Reshaping a nanobody against a ribosomal protein/NADH dehydrogenase domain

The surface this nanobody covers runs from a helix, across a loop, to a set of beta strands. It mixes aromatic and aliphatic side chains with lysines and arginines, whose charged tips sit on long, greasy stalks. It belongs to our target, a eukaryotic ribosomal protein/NADH dehydrogenase domain-containing protein. All structures and binding effects described here are computed predictions, not laboratory measurements.

The target sequence: MAWRASLSRSVKEIRFLFCQSSPASAPAREFVKKNYADIKTSNPSLPFLVRECSGVEPQLWARYDMGVERCVSLGGLTEAQIDKKLEDLAKAG

The starting nanobody: QVQLVESGGGLVQAGGSLRLSCAASGRTFSLADMGWFRRAPGKEREFVATIELVFDLTFYTDSVKGRFTISRDHAKNTVSLQMNSLRPEDTAVYYCAAEDWWLPSNWDDLYQYWGQGTRVTVSA

Computed backbone of the complex, before any changes:
């Protein structure tokens, strides 16, 4: 993915938050499991944080310059749609 | 606050093995990642390995892949680095570090918490 190599140029921090067991969070959990290594390889200095919390809806946060943050809901999304949302966050900065 | 304490360093011959441990204490529920860095004599500190604490996903610097394994014990808040097939180039002070979910990261300092370091010497 060409845009992944430039993610750390526009984004200062990525955070995934989801429930450890809920079906609504399953695509987010699988996305992280499958893509963590590739994203870290392309962006070794980018904080890529993962956290689970019982009962939360799955979410993706990006932090930019000047403390600006964006949040994207991941509920109802497939892994491919989550990948697109991450790409959108990378291009928004 | 989180405190990190490393152990397991020492002197070993090339080809040998060592296992480093890092015990985390304090408000450890806020930690997202733990990892290992090293500083060789006359060099800057470099990344070695990291483990994220939800799925135990790991990432390694290229020079240690296949030789080093990072793992953790969820019950004890302990992260270990198994170092096999050691080379003289692995000689360094090894530092445990941890990244907090709630605290902002900086580009120059990815991790907010650091241990005191443990020395590993690999003789030819």
């Amino acid at each position: 993915m060409a845009w992944r190599a430039s993610l750390s140029r526009s984004v200062k921090e990525i955070r995934f938050l989801f429930c450890q067991s809920s079906p609504a969070s399953a695509p987010a959990r699988e996305f992280v499991k499958k893509n963590y290594a590739d994203i870290k390889t392309s962006n070794p200095s980018l904080p890529f944080l993962v956290r689970e919390c019982s009962g939360v809806e799955p979410q993706l946060w990006a932090r930019y310059d000047m403390g600006v943050e964006r949040c994207v809901s991941l509920g109802g999304l497939t892994e491919a749609q989550i990948d697109k949302k991450l790409e959108d966050l990378a291009k928004a900065g | 606050q989180v405190q990190l304490v490393e152990s397991g360093g020492g002197l070993v011959q090339a080809g040998g093995s060592l296992r480093l441990s890092c015990a985390a204490s304090g408000r450890t529920f806020s930690l997202a990642d733990m990892g290992w860095f090293r500083r060789a004599p006359g060099k800057e500190r470099e990344f070695v390995a990291t483990i994220e604490l939800v799925f135990d996903l790991t990432f390694y610097t290229d020079s240690v892949k296949g030789r080093f394994t990072i793992s953790r014990d969820h019950a004890k808040n302990t992260v270990s680095l198994q170092m096999n097939s050691l080379r003289p180039e692995d000689t360094a002070v090894y530092y445990c570090a941890a990244e907090d979910w709630w605290l902002p990261s900086n580009w120059d300092d990815l991790y907010q918490y650091w241990g005191q370091g443990t020395r590993v010497t690999v003789s030819a």

Residues are numbered sequentially along each chain, not by an antibody scheme. At the start, the binder's CDR1 loop meets target Leu49 and Arg51. CDR2 lies along the helix and neighbouring strands, while CDR3 covers the strands and the loop around target Pro47. Each candidate is made from the best design so far, the parent, and compared with it.

Candidate 1 changes binder tryptophan 102 to aspartate, and is predicted to bind less readily. In CDR3, Trp102 only grazes target Arg51, whereas Asp102 forms a salt bridge with it. But binder Phe29 loses its backbone hydrogen bond to that arginine, and binder Trp107 leaves target Ser8. The new charge pair may come at the expense of an existing bond.

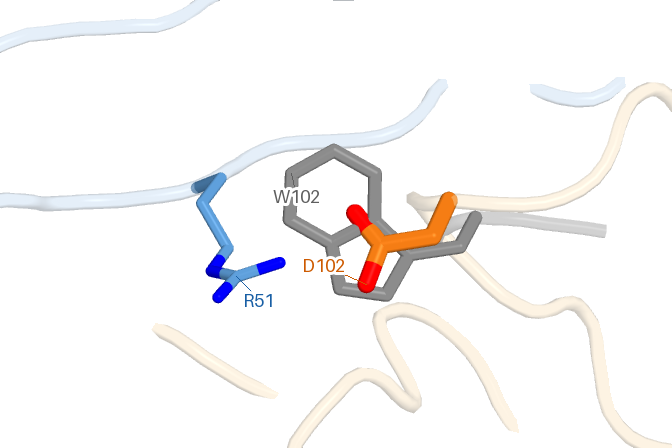
Binder tryptophan 102 to aspartate beside target Arg51, with the old side chain gray, the new one orange and the target blue. Each close-up shows one of several predicted models, with close polar atoms joined by dashes; the discussion ignores those that don't recur across predictions.

Candidate 2 changes tryptophan 101 to serine, and its predicted affinity drops sharply. This CDR3 tryptophan lies across the strands, touching target Arg15, Phe16, Leu17, Leu49, Val50 and Arg51. With serine, the binder cannot be placed reliably, which suggests that a broad ring here anchors the complex.

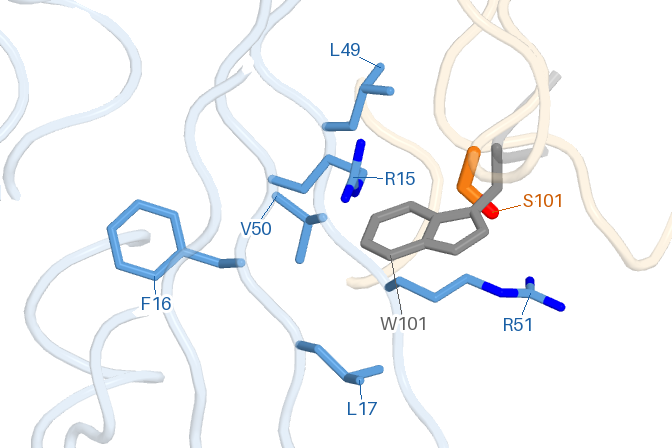
Tryptophan 101 to serine, among target Arg15 to Leu17 and Leu49 to Arg51.

Candidate 3 combines phenylalanine 29 to valine, glutamate 99 to glycine and leucine 103 to aspartate, leaving the modelled hold looser. In CDR1, Val29 keeps the backbone bond to target Arg51. In CDR3, Gly99 nearly loses target Leu49, and position 103 has no lasting contact before or after. Some contacts appear elsewhere, but others go, including binder Ser105's backbone bond to target Arg63. Glycine may loosen the loop, though no replacement is tested alone.

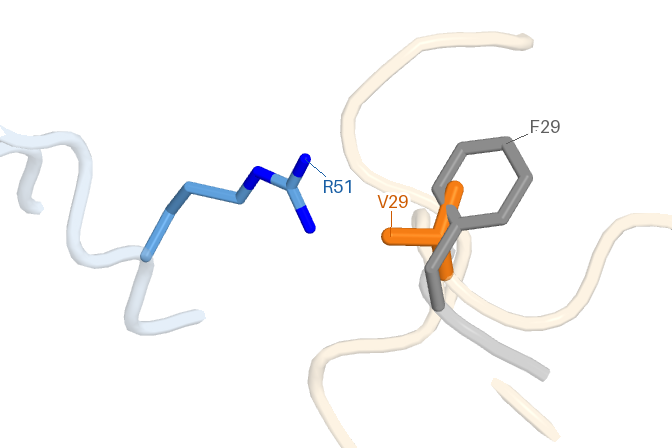
Phenylalanine 29 to valine, beside target Arg51.

Candidate 4 changes phenylalanine 29 to valine, glutamate 99 to aspartate and aspartate 100 to serine, and its computed affinity comes out far behind. In the parent, Glu99 rests against target Leu49 and Asp100 brushes it. The candidate yields no trustworthy complex, so contacts cannot tell us which replacement matters.

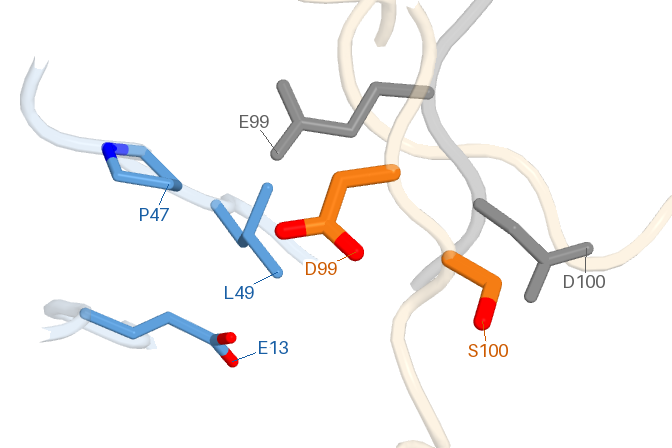
Glutamate 99 to aspartate and aspartate 100 to serine, near target Glu13, Pro47 and Leu49.

Carrying phenylalanine 29 to serine alone, candidate 5 is expected to attach much more firmly, and becomes the parent. The backbone hydrogen bond to target Arg51 is present before and after, so the contacts do not explain the gain. Perhaps CDR1 settles more easily with a polar side chain than with a bulky ring.

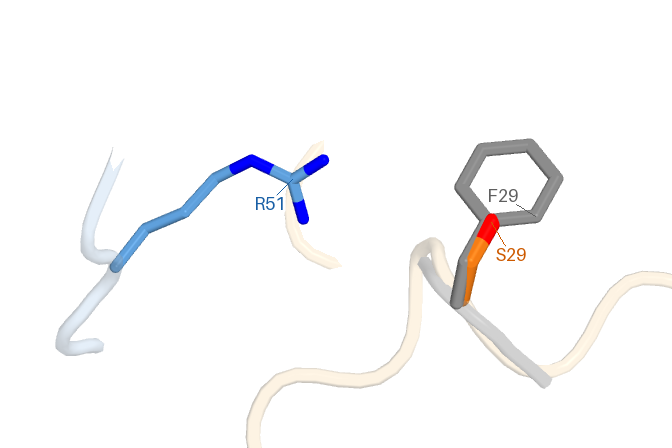
Phenylalanine 29 to serine, beside target Arg51.

Candidate 6 changes the binder's glutamate 52 to glutamine, and its predicted binding is judged worse. This CDR2 residue keeps target Tyr36 and adds target Val50, but nearby binder Val54 loses target Arg51. The two side chains have almost the same shape, so the difference may lie in charge or hydrogen bonding.

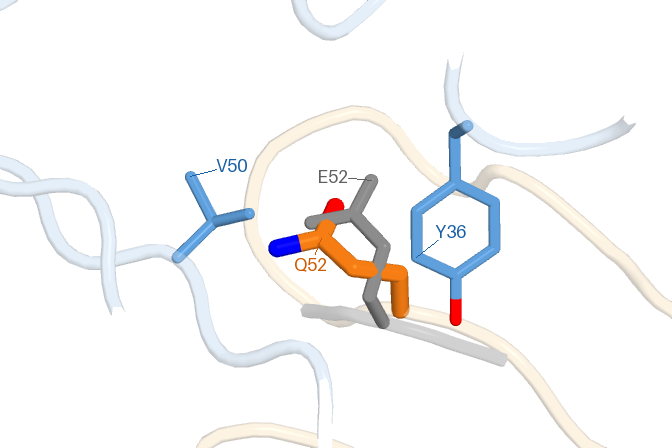
Binder glutamate 52 to glutamine, with target Tyr36 and Val50.

With leucine 57 to proline, candidate 7 is predicted to bind far less readily. In the parent's CDR2, Leu57 leans on the target helix at Val32, Lys33 and Tyr36. With proline, no dependable arrangement emerges. Proline has less reach and restricts the backbone, and either could unsettle this loop.

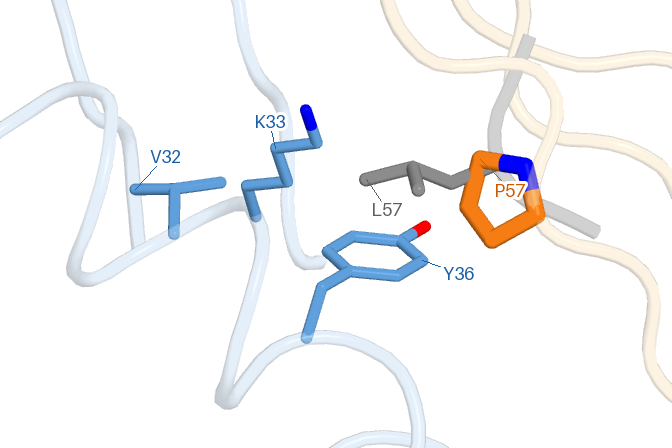
Leucine 57 to proline, facing target Val32, Lys33 and Tyr36.

Candidate 8 repeats tryptophan 102 to aspartate, now alongside Ser29, and computed affinity decreases. Again a glancing contact with target Arg51 becomes a salt bridge, and again binder position 29 loses its backbone bond. Seeing this trade in two parents strengthens the inference that the two positions compete for the arginine.

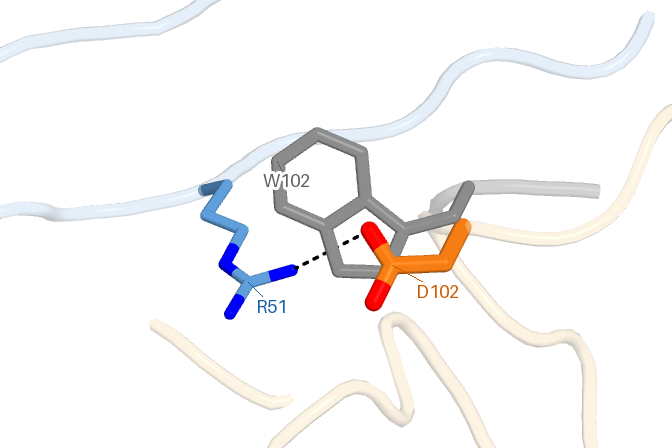
Tryptophan 102 to aspartate, next to target Arg51.

Candidate 9 brings binder glutamate 52 to valine, serine 105 to aspartate and tryptophan 107 to serine, leaving the predicted hold much looser. In the parent, Glu52 meets target Tyr36, Ser105 meets target Pro47 and Arg63, and Trp107 covers target Ser8, Val11 and Lys12. With CDR2 and CDR3 both altered, the binder finds no convincing position, and the cause cannot be narrowed down.

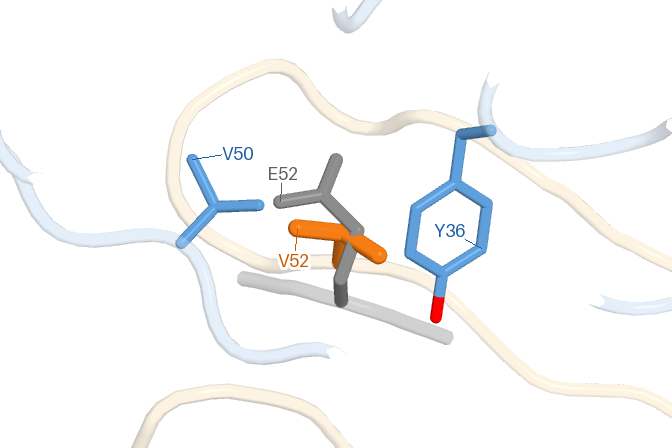
Binder glutamate 52 to valine, with target Tyr36 and Val50.

Candidate 10 changes leucine 57 to isoleucine, phenylalanine 59 to tyrosine and serine 105 to aspartate, and its modelled affinity comes out behind. Ile57 keeps only target Tyr36, while Tyr59 keeps target Thr41 but loses Lys40 and Pro44. Asp105 forms a salt bridge with target Arg63, replacing a backbone bond there and a contact with target Pro47. Thinner coverage of the helix may outweigh the new charge pair.

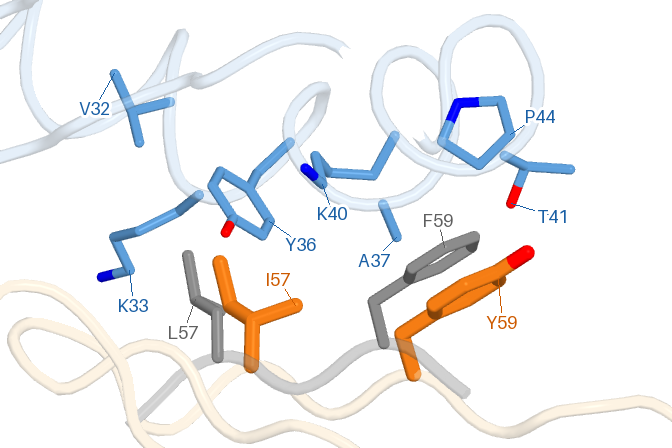
Leucine 57 to isoleucine and phenylalanine 59 to tyrosine, along target Val32, Tyr36, Lys40, Thr41 and Pro44.

Carrying phenylalanine 55 to leucine, glutamate 99 to glycine and serine 105 to glycine, candidate 11 is expected to attach less firmly. In CDR2, Leu55 retains target Phe18, Val32 and Lys33 but not Arg29. The glycines give up target Leu49 and Pro47, although the backbone bond to target Arg63 survives. Each smaller residue covers less surface, and gains elsewhere, including a backbone bond from binder Val54 to target Gln20, apparently do not compensate.

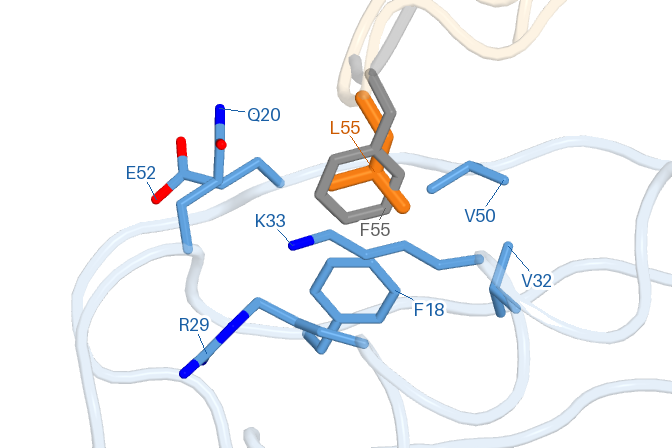
Phenylalanine 55 to leucine, near target Phe18, Gln20, Arg29, Val32 and Lys33.

Candidate 12 changes leucine 57 to glycine, and its computed binding is judged far worse. Gly57 loses target Val32 and Lys33 and only skims Tyr36, while binder Val54 slips off target Arg51. Flexible glycine and rigid proline both fare badly, suggesting that leucine's bulk helps seat CDR2 on the helix.

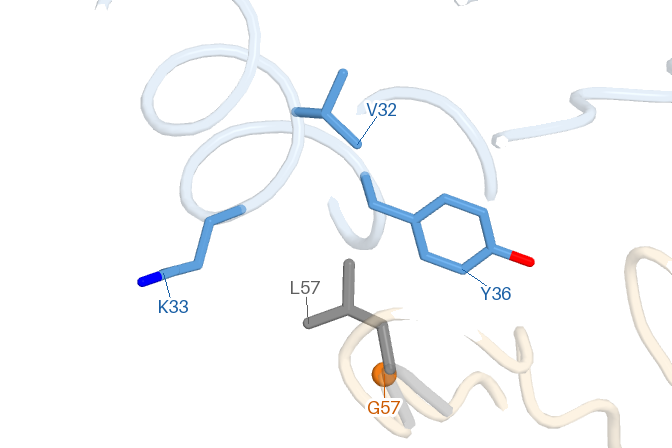
Leucine 57 to glycine, facing target Val32, Lys33 and Tyr36.

With phenylalanine 59 to leucine, tryptophan 101 to tyrosine and leucine 110 to methionine, candidate 13 is predicted to bind more readily. Leu59 keeps target Lys40 and trades Thr41 and Pro44 for Tyr36 and Ala37. Tyr101 preserves the tryptophan's contacts except target Leu17, and adds a hydrogen bond to the backbone of target Phe16, plausibly because it offers both a flat ring and a hydroxyl.

In CDR3, flexible Met110 adds target Leu46 to Ser45 and Pro47. Binder Glu52 also gains target Val50, and binder Trp102 settles against target Arg51. The credit belongs to the three replacements as a group, and all join Ser29 in the new parent.

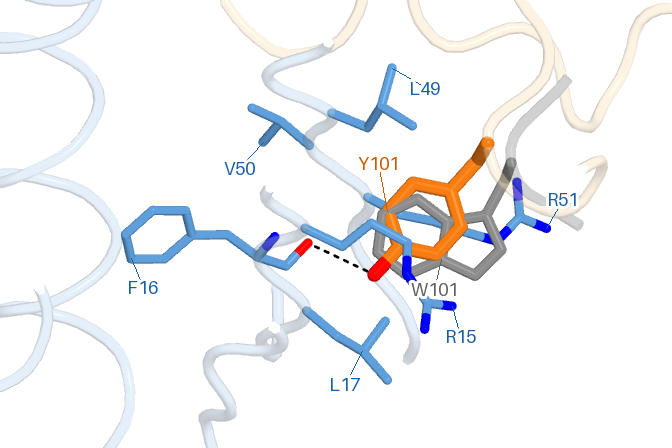
Tryptophan 101 to tyrosine, among target Arg15 to Leu17 and Leu49 to Arg51.

Candidate 14 changes valine 54 to histidine, and predicted affinity falls steeply. In CDR2, Val54 sits against target Val50, Arg51 and Glu52. Histidine gains target Phe18 and a hydrogen bond to the target's Glu52, but loses Arg51. A larger, polar ring seems a poor substitute for compact valine, even with the added bond.

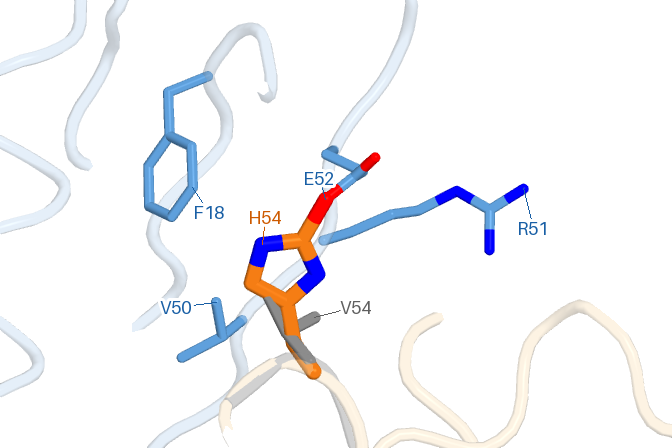
Valine 54 to histidine, with target Phe18, Val50, Arg51 and Glu52.

Candidate 15, serine 29 to glutamate, leaves the modelled hold about as it was, and the parent keeps serine. The backbone bond to target Arg51 persists. Since a longer, charged residue does about as well, serine's advantage over phenylalanine probably reflects polarity or removal of the ring more than smallness.

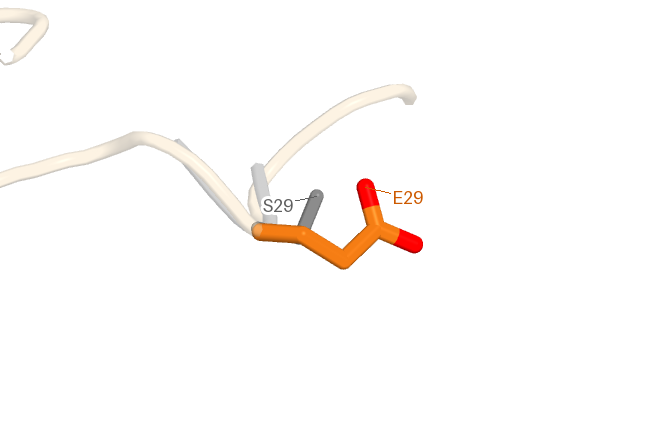
Serine 29 to glutamate, with no target residue close enough to draw.

Candidate 16 changes binder glutamate 52 to phenylalanine, and its computed affinity comes out far behind. Glutamate touches target Tyr36 and Val50, whereas phenylalanine leaves the binder's placement uncertain. The ring may crowd this spot, and the glutamine result hints that the acidic group matters too.

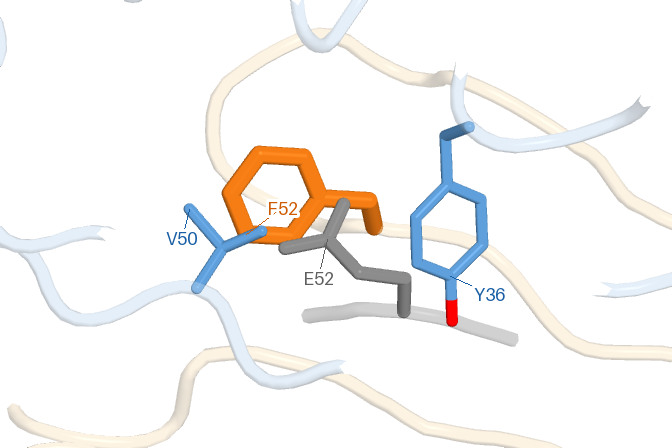
Binder glutamate 52 to phenylalanine, with target Tyr36 and Val50.

Carrying alanine 32 to valine, candidate 17 is expected to attach much less firmly. This CDR1 position touches target Leu49 either way, but binder Tyr101 loses its hydrogen bond and its contacts with target Phe16 and Val50. The added bulk probably nudges the tyrosine out of place.

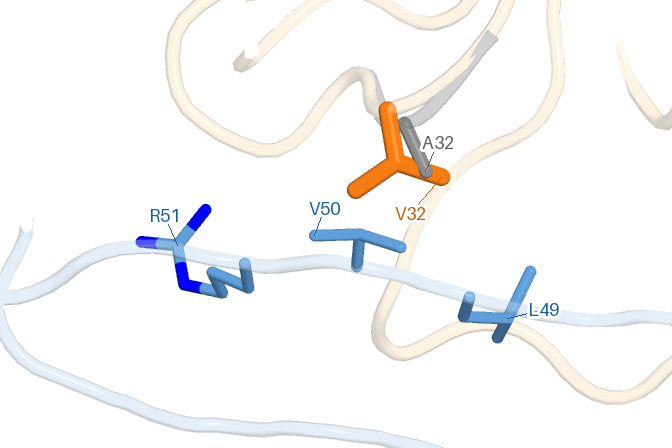
Binder alanine 32 to valine, near target Leu49, Val50 and Arg51.

Candidate 18 combines serine 29 to arginine, aspartate 33 to arginine and phenylalanine 55 to proline, and its predicted binding is judged far worse. The parent's Ser29 bonds to target Arg51, Asp33 lightly meets target Tyr36, Phe48 and Leu49, and Phe55 spans target Phe18 and the helix. No reliable complex remains. Added positive charge near a basic surface and loss of the ring are both plausible causes.

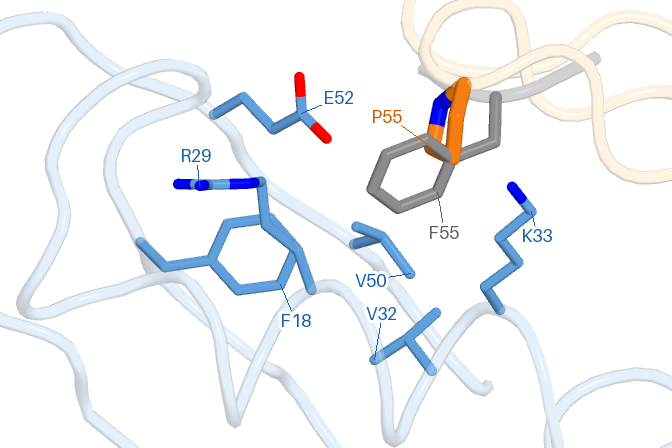
Phenylalanine 55 to proline, near target Phe18, Arg29, Val32 and Lys33.

The best design overall is candidate 13, carrying Ser29, Leu59, Tyr101 and Met110. Its interface is modelled confidently, and it is predicted to bind far better than the start.

Its sequence: QVQLVESGGGLVQAGGSLRLSCAASGRTSSLADMGWFRRAPGKEREFVATIELVFDLTLYTDSVKGRFTISRDHAKNTVSLQMNSLRPEDTAVYYCAAEDYWLPSNWDDMYQYWGQGTRVTVSA

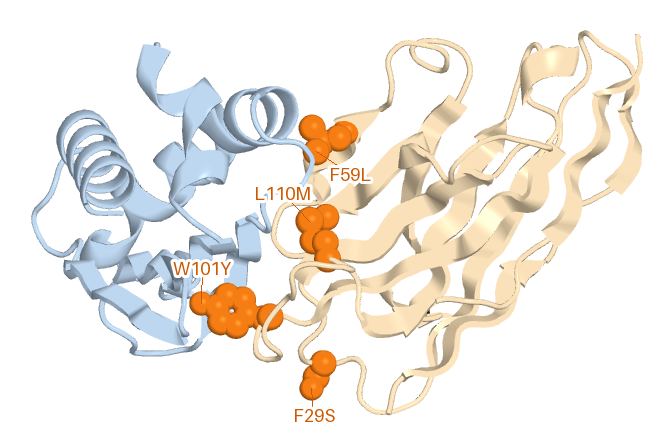
The final complex, with the target pale blue, the binder pale orange and side chains that differ from the start as orange spheres.

For this target, the predictions favor an aromatic ring at binder position 101 across the strands, with small Ala32 apparently leaving it room. In CDR2 they favor acidic Glu52, compact Val54 and hydrophobic Phe55 and Leu57, though Phe55 is only replaced in combinations. Position 29 does best with serine or glutamate, keeping its backbone bond to target Arg51. Leu59 on the helix, Tyr101 on the strands and Met110 on the target loop are favored as a set.

The predictions disfavor serine at binder position 101, extra bulk at 32, 52 or 54, glycine or proline at 57, and aspartate at 102. On this surface, a new salt bridge or hydrogen bond seems a poor bargain when it displaces contacts the binder already has.